Mutating a minibinder against DndE

The starting design is a 91-residue helical minibinder that lays its second and third helices against DndE, a DNA sulfur modification protein from Pseudomonas.

Target sequence: MIDRVRLTAAAKNQLITIKKRTGIVHYNSICRHAMCISLSASSDLVVERLSFSEGLEIDWSVLTGGNEELYINIIKASLGKEDVSEELLKDMATAHIHRGLSYIFSRPDNELFSSALLG

Starting design: MEEDIIDFLEDLLKFNFDEEEFENEEEFKTLKSVLKDFKKLLRKLLEEYVKKIKEGKNSFEEELKGSELELLYKIIKKFVKKYFKKKKKKK

Structure prediction before any mutation:
Amino acid sequence: MIDRVRLTAAAKNQLITIKKRTGIVHYNSICRHAMCISLSASSDLVVERLSFSEGLEIDWSVLTGGNEELYINIIKASLGKEDVSEELLKDMATAHIHRGLSYIFSRPDNELFSSALLG
Amino acid sequence: MEEDIIDFLEDLLKFNFDEEEFENEEEFKTLKSVLKDFKKLLRKLLEEYVKKIKEGKNSFEEELKGSELELLYKIIKKFVKKYFKKKKKKK
């Protein structure tokens, strides 16, 4: 359903910085964790218009570590719907990843991947 | 921690719920699908984790895997709680 996710130039820079701060080898691991942090947050997701100029694209299979259906179904559950358009699924996944990256980027180094955002 | 994590994951693998407790069939089906996919991932990770846990690596990569499992569990709990609240008029 989702083939790839696009990141803004700002999110790409956040990702580069997070990778540098942590020594984590792969961007996909950071993005996947970001998505989970955002999905677990109690705050409602605010969908914004995004510009992907000079950003980054990541294959969905790479991002999810081969667990594509799991994360698709998690997004559907977050919406309370089984029938969700491909476009809405991609938009929600993208928004969650961007919100999660912003959360991680804002944290001090000793709390980068804390699950403490859960309410 | 290692044995406690394995016990925790096995308890989670046994977790289930009945469709008849929920009036909203679509939300039940979605949650059931999430649980099925999560259990599949959990079995794969459990096998890998048992093999790797005694090597004692403490990189961000290994912390990330543990954190991901914890987050997924919290997400599932959040969705179970959400569906339960949506049945506010279940009586």
């Amino acid at each position: 359903m989702i083939d790839r996710v696009r990141l803004t130039a700002a999110a790409k820079n956040q990702l580069i910085t997070i990778k540098k701060r942590t020594g984590i080898v792969h961007y996909n691991s950071i993005c996947r964790h970001a998505m989970c942090i955002s999905l677990s947050a109690s705050s409602d997701l605010v969908v914004e218009r995004l510009s992907f100029s000079e950003g980054l694209e990541i294959d969905w299979s790479v991002l999810t570590g081969g667990n594509e259906e799991l994360y698709i179904n998690i997004i559907k559950a977050s919406l309370g719907k089984e029938d969700v358009s491909e476009e809405l699924l991609k938009d929600m996944a993208t928004a969650h990843i961007h919100r999660g990256l912003s959360y991680i980027f804002s944290r001090p180094d000793n709390e980068l991947f804390s699950s403490a955002l859960l309410g | 921690m290692e044995e406690d994590i394995i016990d925790f994951l096995e308890d989670l693998l046994k977790f289930n719920f009945d469709e008849e407790e929920f009036e909203n069939e679509e939300e039940f089906k979605t949650l059931k699908s999430v649980l099925k996919d999560f259990k599949k991932l959990l079995r794969k990770l459990l096998e890998e984790y048992v093999k790797k846990i005694k090597e004692g690596k403490n990189s961000f990569e290994e912390e990330l895997k543990g954190s991901e499992l914890e987050l997924l569990y919290k997400i599932i709990k959040k969705f179970v709680k959400k569906y339960f609240k949506k049945k506010k008029k279940k009586k």

Every structure and every effect on binding here is computed by a model rather than measured.

On binder helix 2, Val34 rests against target Asn73 and Ile74. On helix 3, Leu64, Leu71, Leu72 and Ile75 cover the target helix running from Ser29 to Ser40, while Glu68 forms a salt bridge with target Arg32. Each mutant is made from the best design so far and compared with it, and all mutations are in the binder.

What do two charge reversals, E26R and E70K, do when Glu26 only grazes target Glu82 and Glu70 only grazes target Ser115?

Result: Predicted affinity is about unchanged, and the starting design stays. Arg26 brushes Glu82 and Lys70 brushes target Leu118, perhaps too lightly for charge to matter.

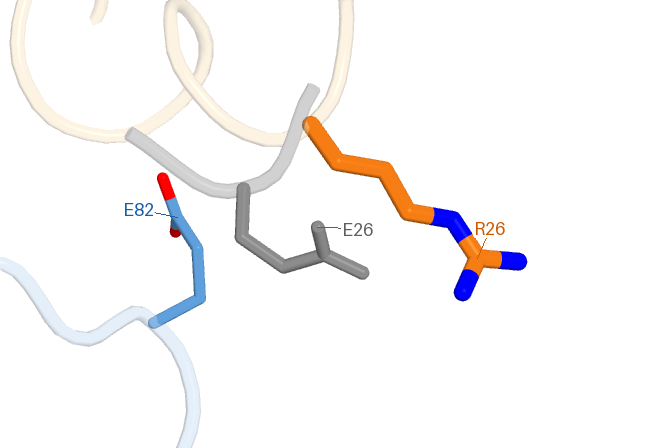
E26R beside target Glu82, with the old side chain gray, the new one orange and the target residue blue. These views use one predicted model apiece and draw its polar contacts as dashes; the description keeps to bonds found in a majority of the models.

Leu72 packs against target Cys36, and Tyr83 hydrogen-bonds to the backbone of target Ala77. How do L72Q and Y83F fare together?

Result: The calculation disfavors the pair. The model cannot place this mutant reliably, so its contacts are unknown. A polar group at 72 or the missing hydroxyl at 83 could be responsible.

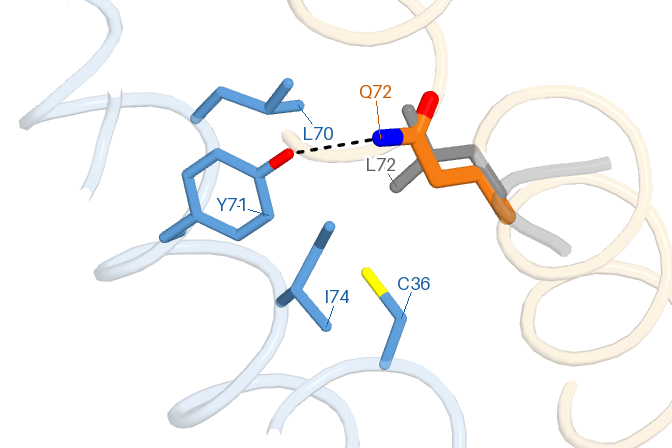
L72Q with target Cys36, Leu70, Tyr71 and Ile74.

What about L72M alone, which replaces the leucine on Cys36 with a more flexible nonpolar chain?

Result: The model sees little difference, and leucine stays. Met72 reaches target Tyr71 and Ile74 instead, apparently an even trade in packing.

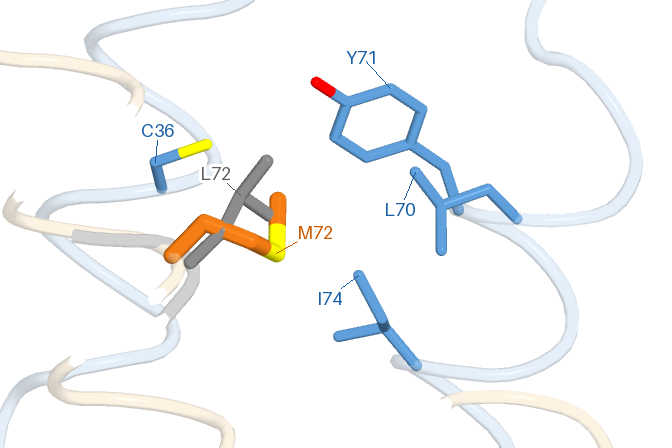
L72M with target Cys36, Leu70, Tyr71 and Ile74.

Glu26 hardly meets target Glu82, while Phe60 lies on target Thr22 and Ile24. What follows from E26N with F60K?

Result: Predicted affinity rises, and both mutations are carried forward in the new best design so far. Asn26 packs against Glu82 and hydrogen-bonds to it, whereas Lys60 only skims Thr22 and Ile24. A neutral amide plausibly suits an acidic neighbor better than another acid does, but neither mutation can be credited alone.

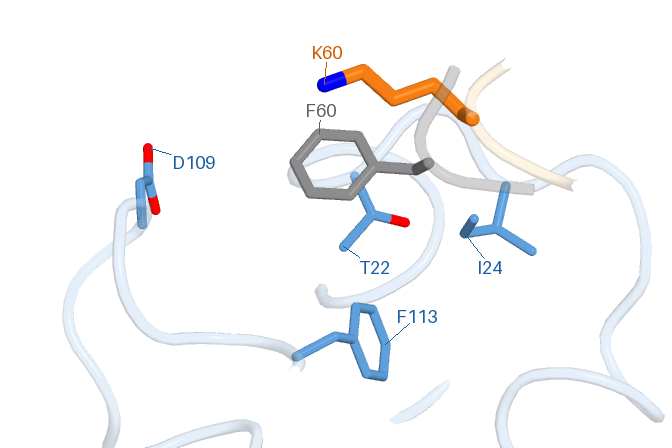
F60K with target Thr22, Ile24, Asp109 and Phe113.

Ser67 hydrogen-bonds to target His33 and the backbone of target Ser114. What does S67G do?

Result: It is predicted to destabilize the complex. Gly67 makes neither bond and has only faint contact with target His33 and Ser115. The lost hydroxyl is the likely cause, and glycine may also loosen the helix.

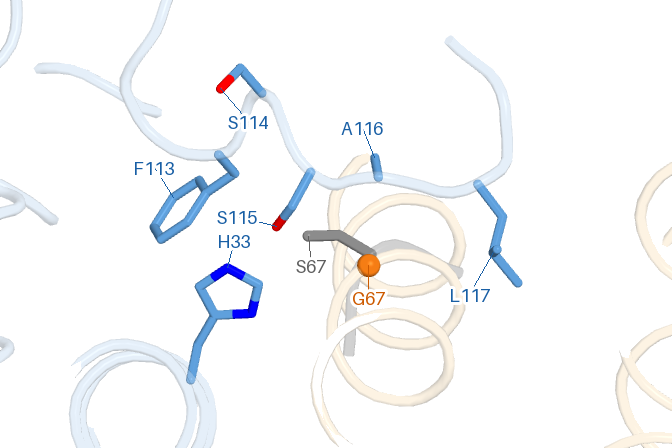
S67G with target His33 and Phe113 through Leu117.

Suppose Leu72, still resting on target Cys36, becomes aromatic. How does L72Y fare?

Result: This mutant is less likely to bind, by the model. Tyr72 keeps Cys36 and adds packing and a hydrogen bond with target Tyr71. However, binder Glu68 loses its own bond to Tyr71 and its packing against target Arg32, suggesting that the ring crowds a useful neighbor.

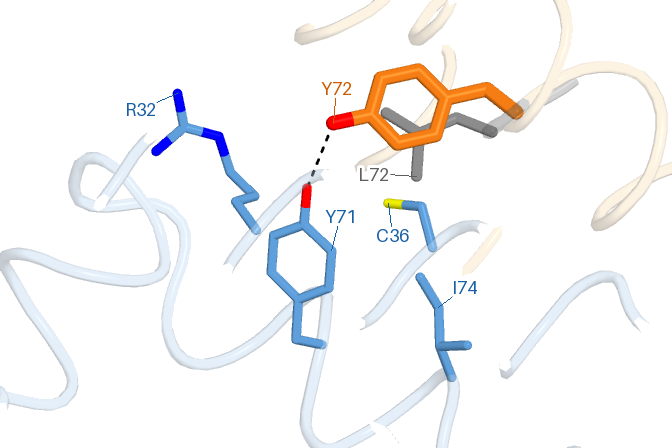
L72Y with target Arg32, Cys36, Tyr71 and Ile74.

Glu70 now brushes target Ala116, and Phe79 sits on target Ala77 and Ser78. What happens with E70G and F79L?

Result: Predicted affinity holds about level, and neither mutation is kept. Gly70 remains at the fringe, and Leu79 covers the same two residues as the ring, so aromatic character may be unnecessary there.

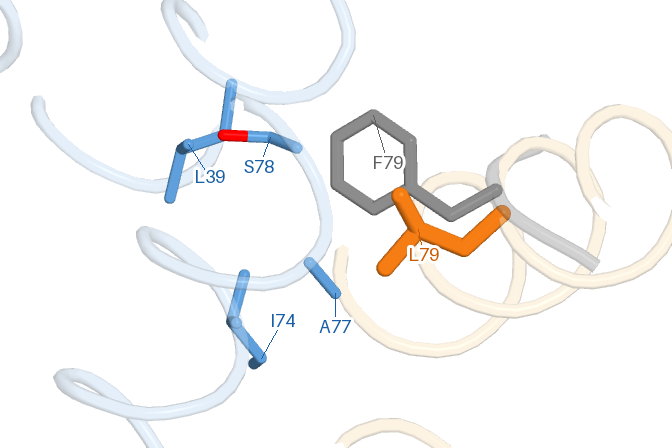
F79L with target Leu39, Ile74, Ala77 and Ser78.

Phe8, on helix 1, leans on target Leu117, while Leu41, on helix 2, just reaches target Asn67 and Leu70. What of F8L with L41H?

Result: The pair is disfavored by the calculation. His41 packs against Leu70, but Leu8 has no consistent contact with the target. Leucine may be too short at 8, though a cost from the histidine cannot be excluded.

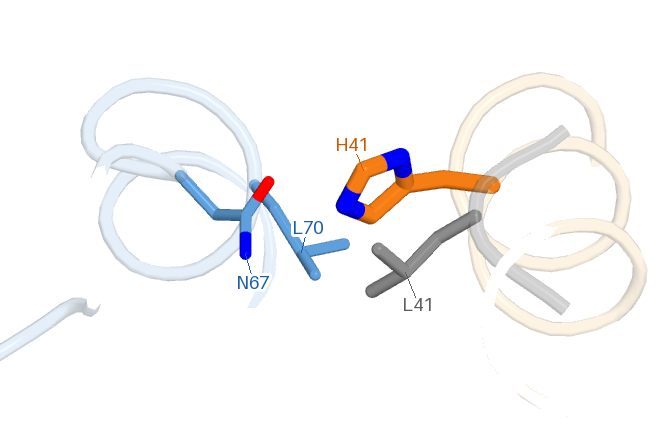
L41H with target Asn67 and Leu70, the old binder laid onto the new pose.

Met1, in the loop at the binder's tip, lies against target Gly119. How does the model treat M1I?

Result: Predicted affinity falls. Ile1 finds no lasting partner, possibly because the branched chain has less reach, although so peripheral a contact is a thin explanation.

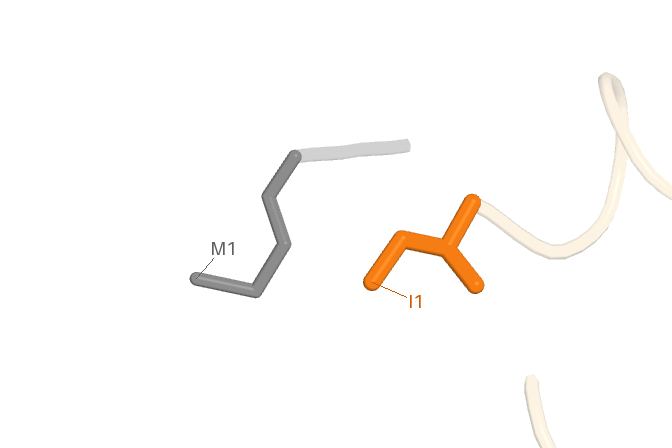
M1I with the old binder laid onto the new pose and no target residue near enough to draw.

Asp37, on helix 2, lies against target Leu70. What if D37V makes it nonpolar?

Result: The model rates this mutant less likely to bind. Val37 still meets Leu70, and binder Leu71 trades target His33 for Ile37. These contacts do not clearly explain the loss.

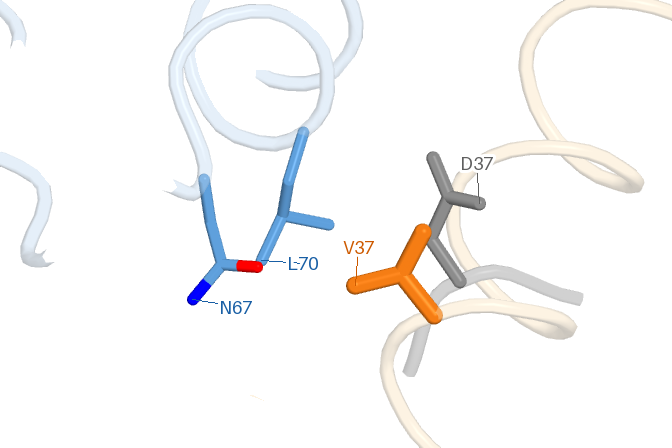
D37V with target Asn67 and Leu70.

Ile75 nestles among target Cys36, Leu39 and Ser40. What does enlarging it with I75F do?

Result: The calculation disfavors it. Phe75 keeps Leu39 and reaches target Ile74, Ala77 and Ser78, but leaves Cys36 and Ser40. The ring probably cannot fit where isoleucine sits.

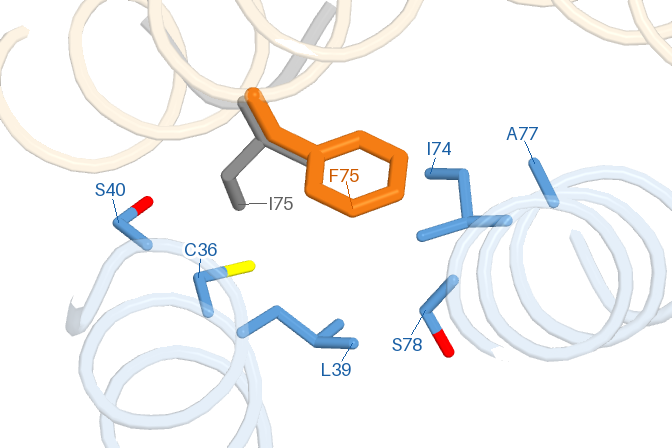
I75F with target Cys36, Leu39, Ser40, Ile74, Ala77 and Ser78.

Val34 contacts target Asn73 and Ile74, while Glu68 pairs with target Arg32 and hydrogen-bonds to target Tyr71. How do V34A and E68Q fare?

Result: Together they are predicted to destabilize the complex. Ala34 scarcely reaches the target, and Gln68 hydrogen-bonds to Arg32 and Tyr71 but cannot form a salt bridge. Reduced packing, lost charge pairing or both may account for this.

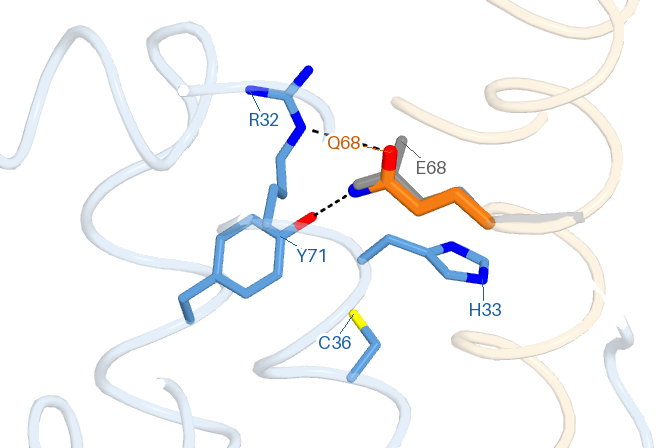
E68Q with target Arg32, His33, Cys36 and Tyr71.

Leu64 sits among target Ile24, Ser29, His33 and Phe113, and Leu69 grazes target Leu117. What comes of L64F with L69K?

Result: Predicted affinity falls sharply. Phe64 keeps those neighbors and adds target Ile30, while Lys69 makes no regular contact. The ring may overfill its site, or lysine may disturb the binder's own packing; the contacts do not settle it.

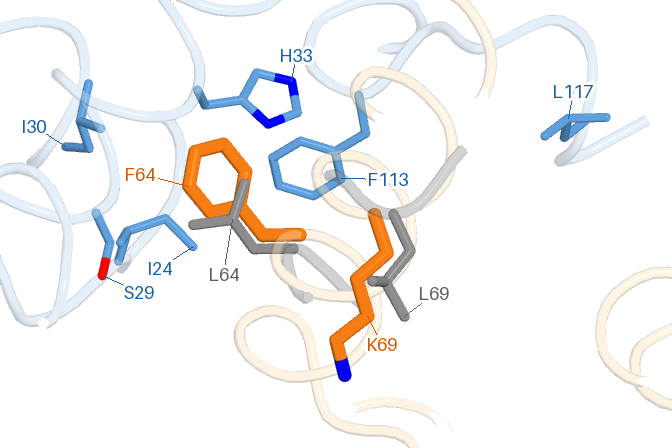
L64F and L69K with target Ile24, Ser29, Ile30, His33, Phe113 and Leu117.

Take Ile75 again, on target Cys36, Leu39 and Ser40, along with Phe79, on target Ala77 and Ser78. What do I75L and F79H do?

Result: By the model, binding becomes less likely. Leu75 loses Cys36, His79 loses Ser78, and binder Lys78 loses its hydrogen bonds to the backbone of target Leu39 and Ala41. Both replacements at 75 give up Cys36, which suggests isoleucine's shape matters, though His79 may share the blame here.

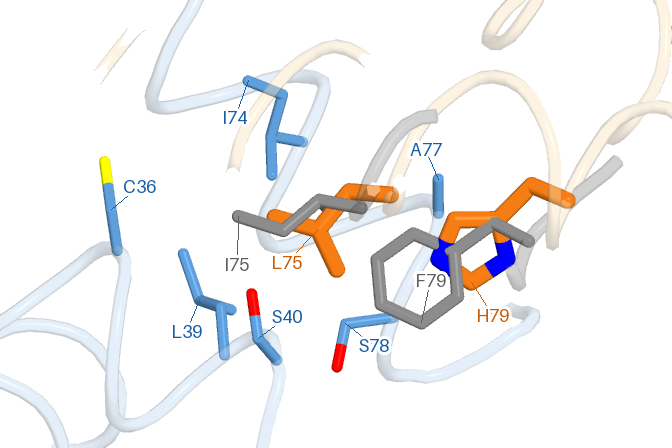
I75L and F79H with target Cys36, Leu39, Ser40, Ile74, Ala77 and Ser78.

Glu61 hydrogen-bonds to the backbone of target Val25. What happens when E61D shortens it by one carbon?

Result: The mutation is disfavored by the calculation. Asp61 keeps the bond and adds packing with target Ile24 and Val25, so the contacts offer no explanation. Aspartate's lower helix propensity is one possibility.

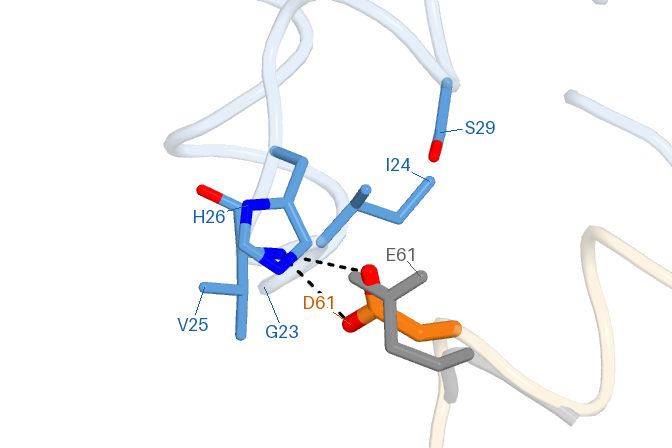
E61D with target Gly23 through His26 and Ser29.

Phe8 rests on target Leu117. What does adding a hydroxyl through F8Y do?

Result: Predicted affinity rises sharply, and this mutant becomes the best design so far. Tyr8 still lies on Leu117, with no hydrogen bond seen to the target. Elsewhere, binder Glu70 gains a hydrogen bond to target Ser115, binder Leu41 settles against target Asn67, and binder Glu68 meets target His33 while losing its bond to Tyr71. The gain belongs to this single mutation but may be indirect, perhaps through a shift in how the binder sits.

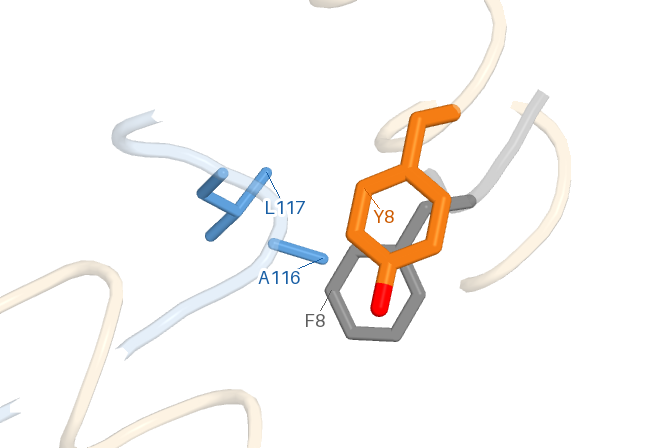
F8Y with target Ala116 and Leu117.

The best design overall carries F8Y, E26N and F60K. The calculation strongly favors it over the start, and its interface is modelled with confidence.

Final design: MEEDIIDYLEDLLKFNFDEEEFENENEFKTLKSVLKDFKKLLRKLLEEYVKKIKEGKNSKEEELKGSELELLYKIIKKFVKKYFKKKKKKK

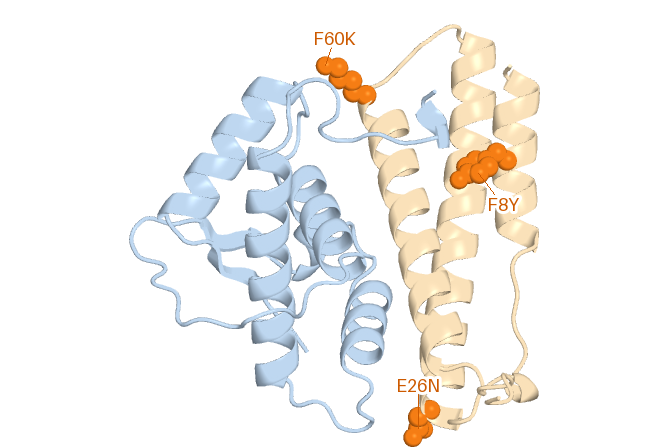
The whole final complex, with the target pale blue, the binder pale orange and the side chains that differ from the start as orange spheres.

What, then, does DndE want from a binder? The predictions favor medium-sized nonpolar side chains along helix 3: Leu64, Leu71, Leu72 and Ile75, covering the surface around target His33 and Cys36. Methionine appears tolerated at 72, as does leucine at 79. Beside this stripe they favor specific polar partners, with Ser67 bonding to target His33 and Ser114, Glu68 pairing with target Arg32, and Lys78 and Tyr83 reaching the target backbone. Binder Glu70 bonds to target Ser115 in the final model, although it seems dispensable when position 8 is phenylalanine.

On helix 1, the clearest predicted gain is tyrosine at 8, against target Leu117. On helix 2, the model favors keeping Val34 and Asp37, and placing Asn26 opposite target Glu82, a mutation tested only alongside F60K.

The predictions argue against glycine at 67, tyrosine at 72 and phenylalanine at 75, as well as isoleucine at 1, valine at 37 and aspartate at 61. They also disfavor the paired mutants that enlarge 64, neutralize 68, shrink 8 or 34, or make 72 or 79 polar, though those costs are not isolated. In the core of this interface, the model prefers a side chain that fits to a bulkier one that touches more.